The target is a sporulation protein from an Oscillospiraceae bacterium, and the sequence used here may be a single domain of it. The site consists of a patch of β-strand residues and the loop at the end of the chain, and the binder is a nanobody (VHH) of 124 residues. Nothing here is measured: the structures and all effects on binding are computed predictions.

Target sequence: MRQKSDLLARAIRYLDIPREALPGGFGITVSGQSSMTVRGCRRILHYSAERIRLLLGGKRALSICGRGLVCTVFEGGQATVEGLIETIGFEEVKRDAP

Starting nanobody: QVQLQESGGGLVQAGDSLRLSCAASGRTFSINAMGWFRQAPGKEREFVAGIFWSSDFTHYADFVKGRFTISRDNVKNTVYLQMNSLKPEDTAVYYCAANTGDVDLERQDSYDYWGQGTQVTVSS

Folding the sequences together gives this model.
Amino acid sequence: MRQKSDLLARAIRYLDIPREALPGGFGITVSGQSSMTVRGCRRILHYSAERIRLLLGGKRALSICGRGLVCTVFEGGQATVEGLIETIGFEEVKRDAP
Amino acid sequence: QVQLQESGGGLVQAGDSLRLSCAASGRTFSINAMGWFRQAPGKEREFVAGIFWSSDFTHYADFVKGRFTISRDNVKNTVYLQMNSLKPEDTAVYYCAANTGDVDLERQDSYDYWGQGTQVTVSS
């Protein structure tokens, strides 16, 4: 147990800092299967009506699969995706598609 | 897998407009994103504009300041760069780029397929 990490964790809770504001942090809110907001994303990596992939911290990607997907907002580290959302997964960044 | 050919470069005067084209061939159904980069003599290649192939999501370098517009025609498998209000500083070889996997639109190392470039020269 490291004392610096314990103090940081307590300060975070005391100051009510949302996890997505921390380095590498993100947050996801899903409304039914029709809308999703991702906070703490950095870049769009792939964008089609069937799949949207967002860069999270590090080499992590959020893969959103479905139908009629549209990214209606992408600014300020936040993305809003609308459409029929079928699967949501955490993956690594893919350099090539087969 | 994917081949890219730029066209539409040339010599123009400051204030003129020019439209660049980049025709894609090969496995074009696999393209995720395309972009335009440029390289002036003695300078490093820099991002100009990018677009995700299946959508109208676009991104531009700050220096563009609304003067350039990227667009696509999926029937012709072609991306365009409309360049308006050209300045001598825009003189460069312009390269079209594409990738089939994940792409950070601004990063040249995200793109595996490149055209040969087309020269744009803007005289004062």
């Amino acid at each position: 147990m490291r004392q610096k990490s314990d103090l940081l964790a307590r300060a975070i809770r005391y100051l009510d800092i949302p996890r997505e504001a921390l380095p590498g942090g993100f947050g996801i809110t899903v409304s039914g299967q029709s809308s999703m907001t991702v906070r703490g994303c950095r870049r769009i990596l792939h964008y089609s009506a069937e799949r949207i992939r967002l860069l999270l911290g590090g080499k992590r990607a959020l893969s959103i699969c479905g139908r009629g997907l549209v990214c209606t907002v992408f600014e300020g580290g936040q993305a809003t995706v609308e459409g029929l959302i079928e699967t949501i997964g955490f993956e690594e960044v893919k350099r090539d598609a087969p | 897998q994917v081949q890219l050919q730029e066209s539409g470069g040339g010599l123009v005067q400051a204030g003129d407009s020019l439209r660049l084209s980049c025709a894609a061939s090969g496995r074009t159904f696999s393209i995720n994103a395309m972009g335009w980069f440029r390289q002036a003599p003695g300078k490093e290649r820099e991002f100009v504009a990018g677009i995700f192939w299946s959508s109208d999501f676009t991104h531009y370098a700050d220096f563009v300041k609304g003067r350039f517009t990227i667009s696509r025609d999926n029937v012709k498998n072609t991306v365009y760069l409309q360049m308006n209000s050209l300045k001598p500083e825009d003189t460069a070889v312009y390269y079209c780029a594409a990738n089939t996997g994940d792409v950070d639109l601004e990063r040249q190392d995200s793109y595996d397929y490149w055209g040969q470039g087309t020269q744009v020269t803007v005289s004062s």

Residues are numbered sequentially along each chain, not by an antibody scheme. In the starting model, the nanobody's CDR1 and CDR2 loops lie against the target strand from I44 to S48, while CDR3 reaches R43, L45, R53 and the terminal loop. Each step changes one nanobody residue and is compared with the parent, the best design up to that point.

The first step is F52Y in CDR2, where the phenylalanine rests against target I44, L45, H46 and Y47. The variant scores about level with the parent and is not kept. Tyrosine retains the packing with I44 and Y47 and hydrogen bonds to the I44 backbone, but nanobody N32, S54 and D102 give up contacts. Those losses may offset the new bond.

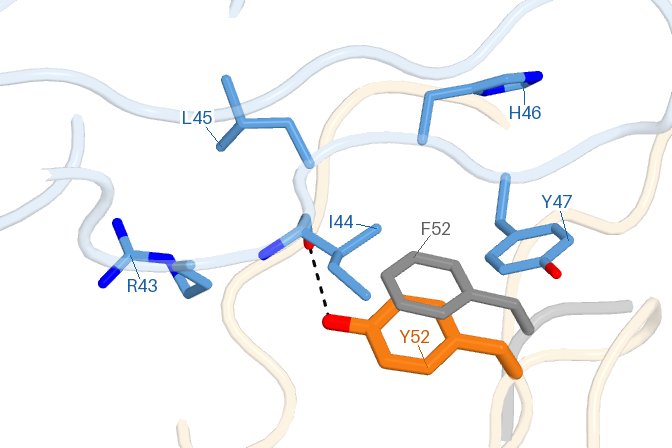
F52Y beside target R43 to Y47, with the old side chain in gray, the new one in orange and target residues in blue. In every panel, a dashed line is a polar contact in that particular model; a bond that most other predictions lack is treated as absent in the text.

G101E adds an acidic side chain to a CDR3 glycine that only grazes target L45 and the loop from K94 to A97. There is no clear predicted gain or loss, so glycine stays. The glutamate lies against target K94 without forming a salt bridge, and the backbone of nanobody D109 loses its hydrogen bond to target R95. The exchange appears roughly even.

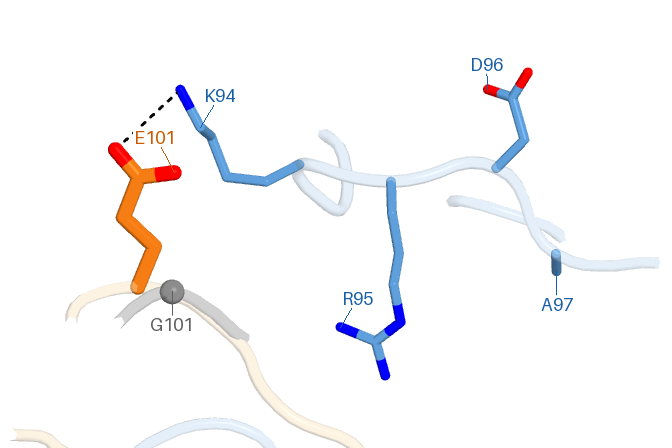
G101E with the target loop from K94 to A97.

F52I puts a branched aliphatic side chain in place of the ring that covers target I44 to Y47. This design scores far below the parent, and the model cannot place it reliably on the target. Since tyrosine is tolerated here, the strand probably calls for a broad aromatic face, which hydrophobicity alone does not supply.

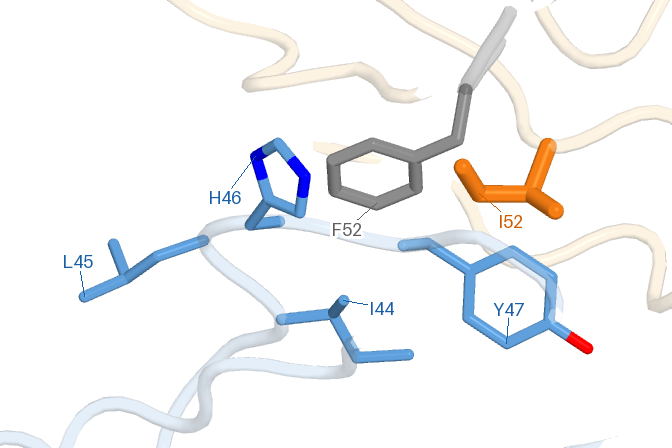
F52I next to target I44, L45, H46 and Y47.

In CDR1, N32I replaces an asparagine that hydrogen bonds to the backbone of target L45 and to H46, and also leans on that histidine. The result is a large predicted loss, with no dependable binding pose. Isoleucine is similar in size but has no side-chain donor or acceptor, so it likely leaves the strand's polar groups without a partner.

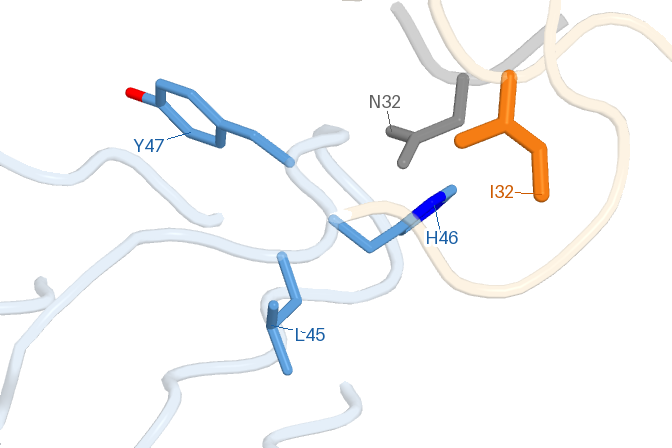
N32I with target L45, H46 and Y47.

V103I slightly enlarges a CDR3 residue whose main chain hydrogen bonds to that of target L45. The score is essentially unchanged, and valine is retained. The backbone bond survives, although the nanobody shifts and sheds contacts with target H46, S48 and K94. A similar β-branched side chain seems able to support the same backbone pairing without adding to it.

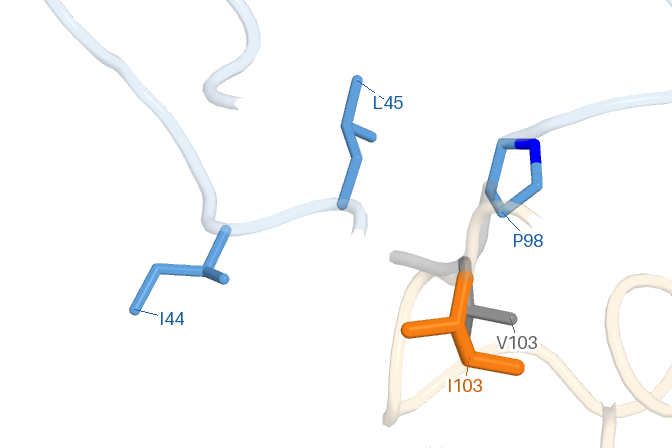
V103I near target I44, L45 and P98.

D112T removes a negative charge in CDR3 that sits close to another, target D96. Variant and parent score about the same, and the change is dropped. Threonine makes no persistent contact with the target, and the bond from the nanobody D109 backbone to target R95 disappears. The repulsion may be mild, or its relief may be cancelled by the lost bond.

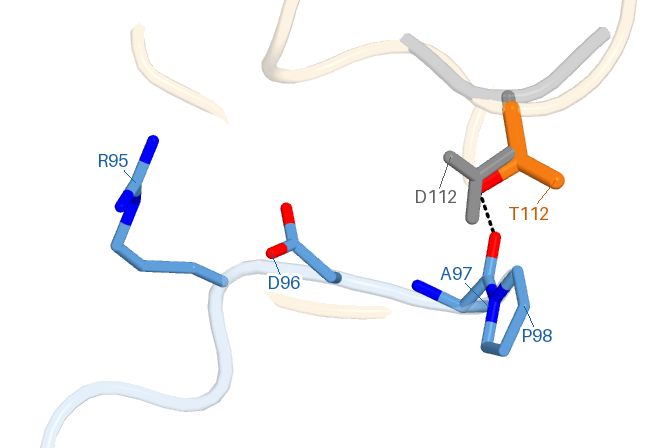
D112T beside the target loop from R95 to P98.

N32Y substitutes an aromatic ring for the small amide bonded to target H46 and the L45 backbone. The predicted loss is large, and no well-defined complex emerges. Tyrosine can form hydrogen bonds, but its hydroxyl sits much farther from the main chain and probably cannot take over the work of the amide.

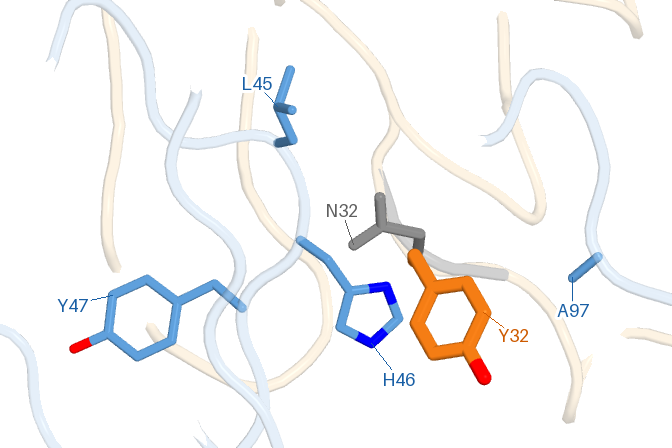
N32Y overlaid on the parent's pose, with target L45, H46, Y47 and A97.

D102E lengthens a CDR3 acid by one methylene. The aspartate forms a salt bridge with target R53, hydrogen bonds to the K94 backbone and touches L45, V93 and K94. The variant falls far below the parent, and its position on the target is uncertain. Because the charge is conserved, the likely cause is geometry: the longer side chain may not fit this closely arranged network.

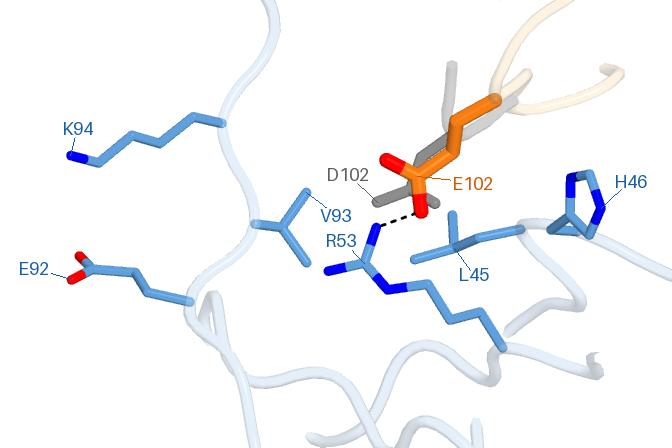
D102E among target L45, H46, R53 and E92 to K94.

D104E applies the same lengthening to a CDR3 aspartate that lies against target R43 and forms a salt bridge with it. This variant scores above the parent and replaces it. Glutamate still touches R43, now reaches target L55, and makes its salt bridge with R95 instead. Nanobody E106 also comes against R43, and S110 hydrogen bonds to R95 while the D109 backbone lets go of it. The extra reach plausibly helps by linking the target's strands to its terminal loop.

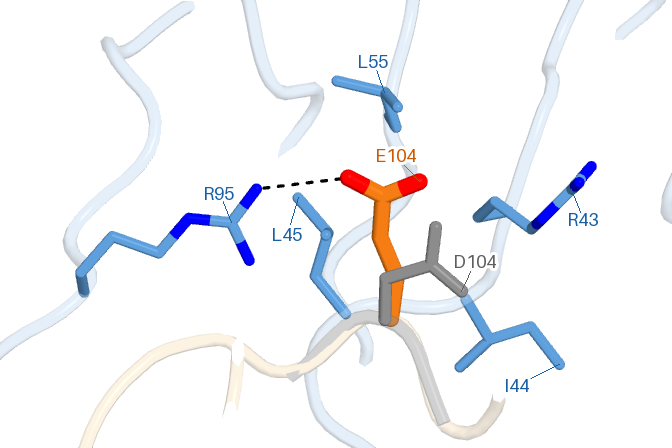
D104E with target R43, I44, L45, L55 and R95.

On the parent that now carries E104, N32K exchanges the amide bonded to target H46 and the L45 backbone for a long, positive side chain. A large predicted loss follows. Lysine still rests on H46, but the hydrogen bonds are gone, which suggests that packing alone is not enough at this position.

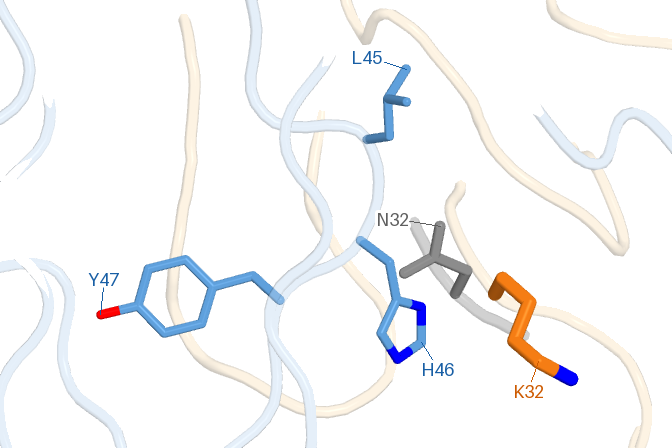
N32K beside target L45, H46 and Y47.

S54F introduces a bulky ring at a CDR2 serine in contact with target S48. The design scores far below the parent and yields no trustworthy pose. There may be too little room for phenylalanine, or the CDR2 turn may depend on a small polar residue, but no contacts are available to distinguish these explanations.

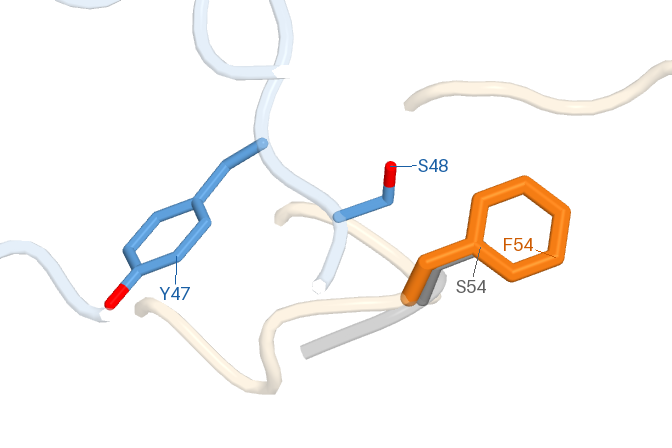
S54F superimposed on the parent's pose, with target Y47 and S48.

F52G strips away the side chain that covers target I44 to Y47. The change brings a large predicted loss, and the model settles on no clear arrangement of the two proteins. Glycine offers almost no packing surface and may also loosen CDR2. Together with the tyrosine and isoleucine results, this points to a need for an aromatic ring.

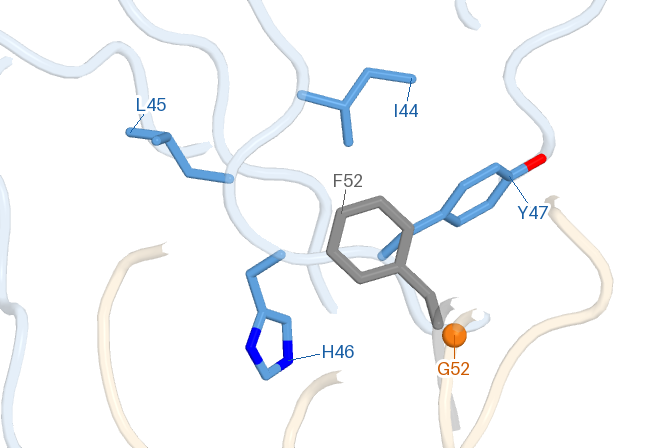
F52G laid over the parent's pose, with target I44 to Y47.

G101D places a short acid at the CDR3 glycine, which in this parent shares a backbone hydrogen bond with target R95. The variant scores below the parent and is set aside. Aspartate forms a salt bridge with target K94, and nanobody N32 and F57 pick up contacts with Y47 and F74, respectively. However, both position 101 and nanobody N99 lose their bonds to the R95 backbone, and D102 loses its packing with target V93 and its main-chain pairing with K94. The disturbance along the loop probably outweighs the new charge pair. Glutamate's neutral result may reflect its greater length or its different parent.

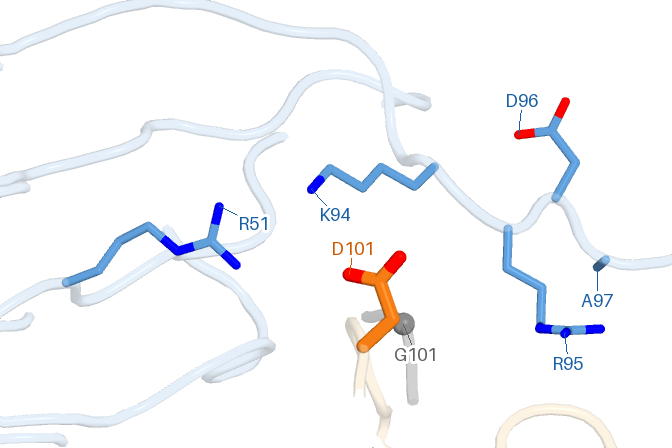
G101D with target R51 and the loop from K94 to A97.

V103E gives a charge to the residue whose backbone pairs with target L45. It scores far below the parent, with no reliable docked structure. The valine's backbone contact does not by itself explain this. Given that isoleucine is tolerated, a nonpolar, β-branched side chain may hold this part of CDR3 in the shape needed for pairing.

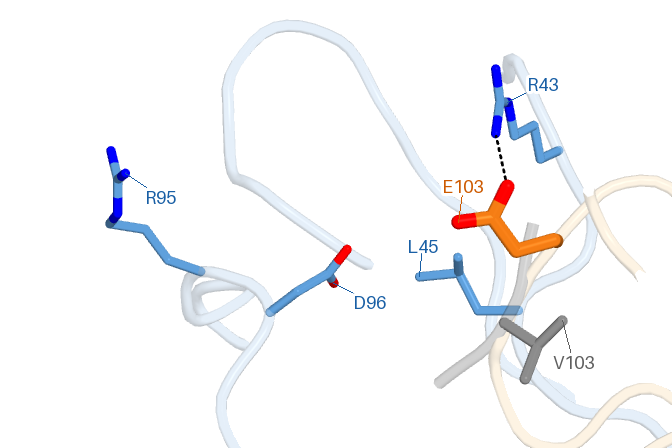
V103E near target R43, L45, R95 and D96.

E104Y replaces the glutamate that touches target R43 and L55 and forms a salt bridge with R95. The outcome is a predicted gain, and the variant becomes the parent. Tyrosine lies against target R43, L45 and L55 in the strands and R95 to P98 in the loop, and hydrogen bonds to the R95 backbone. Elsewhere, nanobody F57 reaches target C71 and F74, N32 trades its bond to H46 for one to the Y47 backbone, and F52 loses contact with L45 and H46. Filling the space between strands and loop appears to be worth more than the salt bridge.

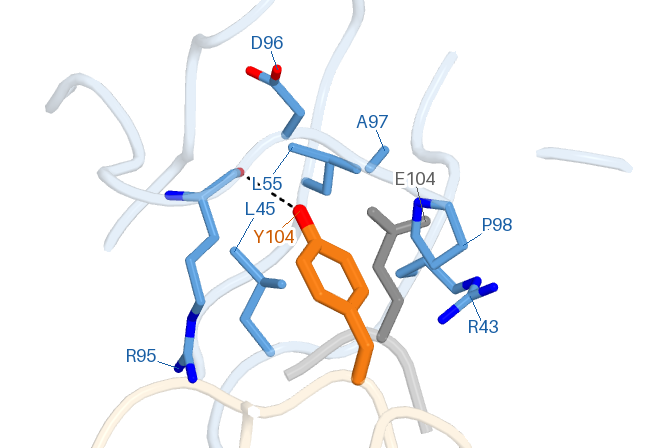
E104Y among target R43, L45, L55 and R95 to P98.

Y104T keeps a hydroxyl but removes the ring that spans target R43, L45, L55 and the terminal loop. The variant lands far below the parent. Threonine touches only R43, and contacts from nanobody F57 to target C71, G101 to H46 and R107 to D96 are lost as well. As with aspartate earlier, the side chain is probably too short to bridge the two parts of the site.

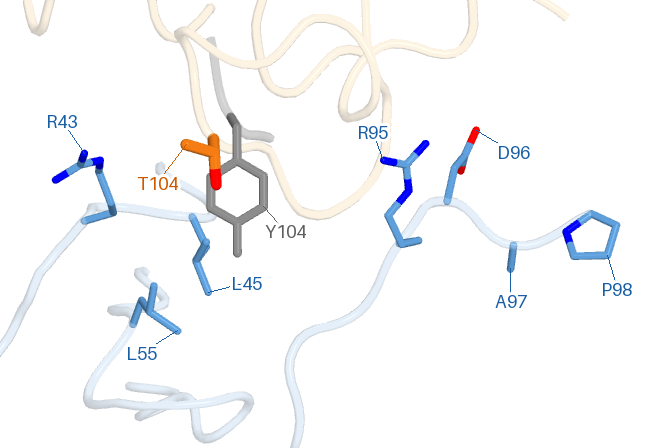
Y104T with target R43, L45, L55 and R95 to P98.

S110K changes a CDR3 serine that hydrogen bonds to target R95. The model predicts a large loss and leaves the binding pose unresolved. Lysine's side chain cannot accept a hydrogen bond from arginine and would bring a positive charge close to it, so repulsion, added bulk or both are plausible causes.

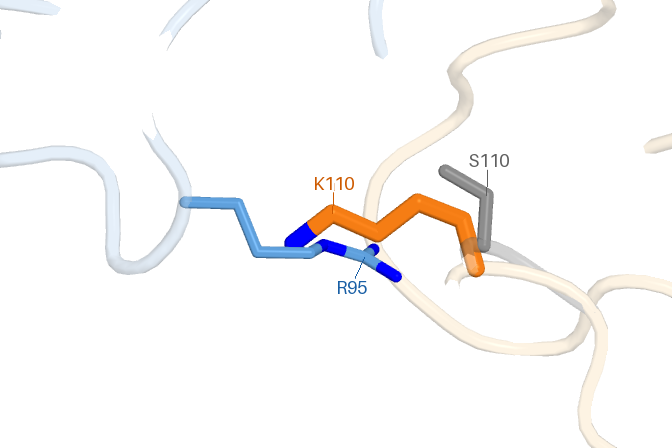
S110K overlaid on the parent's pose, with target R95.

N32G removes the side chain that, in this parent, hydrogen bonds to the backbone of target L45 and Y47 and rests on H46. The score drops far below the parent's. Glycine has no lasting contact with the target. Nanobody F52 and S54 regain some packing along the strand, but F57 loses target C71, and the bonds from G101 to H46 and Y104 to R95 break. The shared result for isoleucine, tyrosine, lysine and glycine suggests that the asparagine amide anchors CDR1 to the strand.

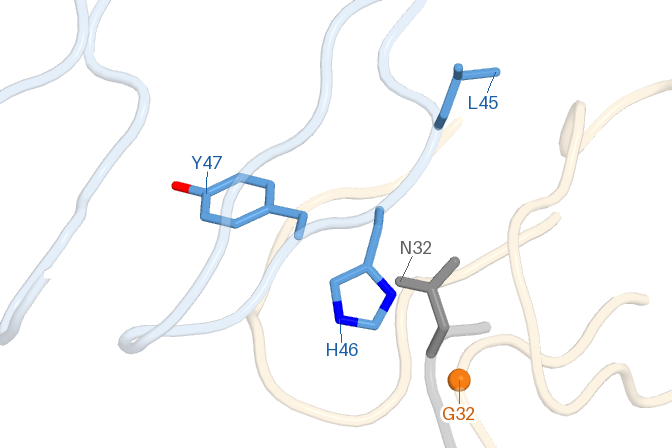
N32G next to target L45, H46 and Y47.

The best design overall differs from the start only by D104Y, reached through D104E and then E104Y. It scores far above the starting nanobody, and its interface is predicted with confidence.

Final nanobody: QVQLQESGGGLVQAGDSLRLSCAASGRTFSINAMGWFRQAPGKEREFVAGIFWSSDFTHYADFVKGRFTISRDNVKNTVYLQMNSLKPEDTAVYYCAANTGDVYLERQDSYDYWGQGTQVTVSS

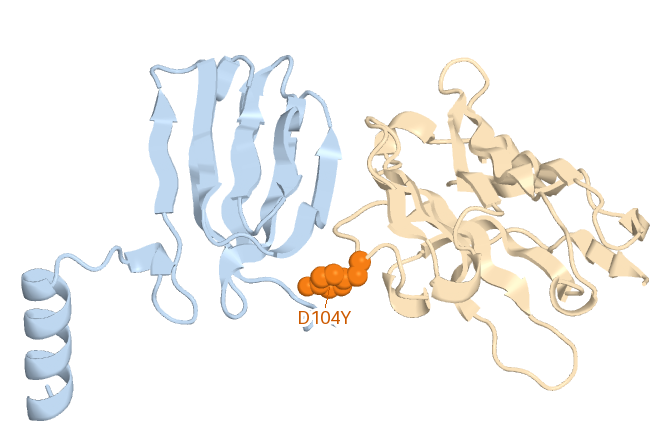
The whole final complex, with the target in pale blue, the nanobody in pale orange and the changed side chain, Y104, as orange spheres.

Against this target, the predictions favor a binder that hydrogen bonds to the strand backbone around L45 and fills the space between the strands and the terminal loop. Of the residues tried at nanobody position 104, tyrosine fills that space best, with glutamate ahead of aspartate. Along the strand, the model prefers asparagine at 32, an aromatic ring at 52 against target I44 and Y47, and valine or isoleucine at 103. It also favors the short acid D102 opposite target R53, and serine over the larger residues tried at 54 and 110. Nanobody F57, against target I44, Y47, C71 and F74, and E106, in a salt bridge with R43, are part of the modelled interface but are not varied.

The changes predicted to be most costly are replacing the amide at 32, removing the ring at 52 or 104, lengthening the acid at 102, placing glutamate at 103, and introducing phenylalanine at 54 or lysine at 110. Charge matching alone brings no predicted gain here: removing the acid at 112 makes little difference, and adding one at 101 is neutral at best, so glycine remains the favored choice there.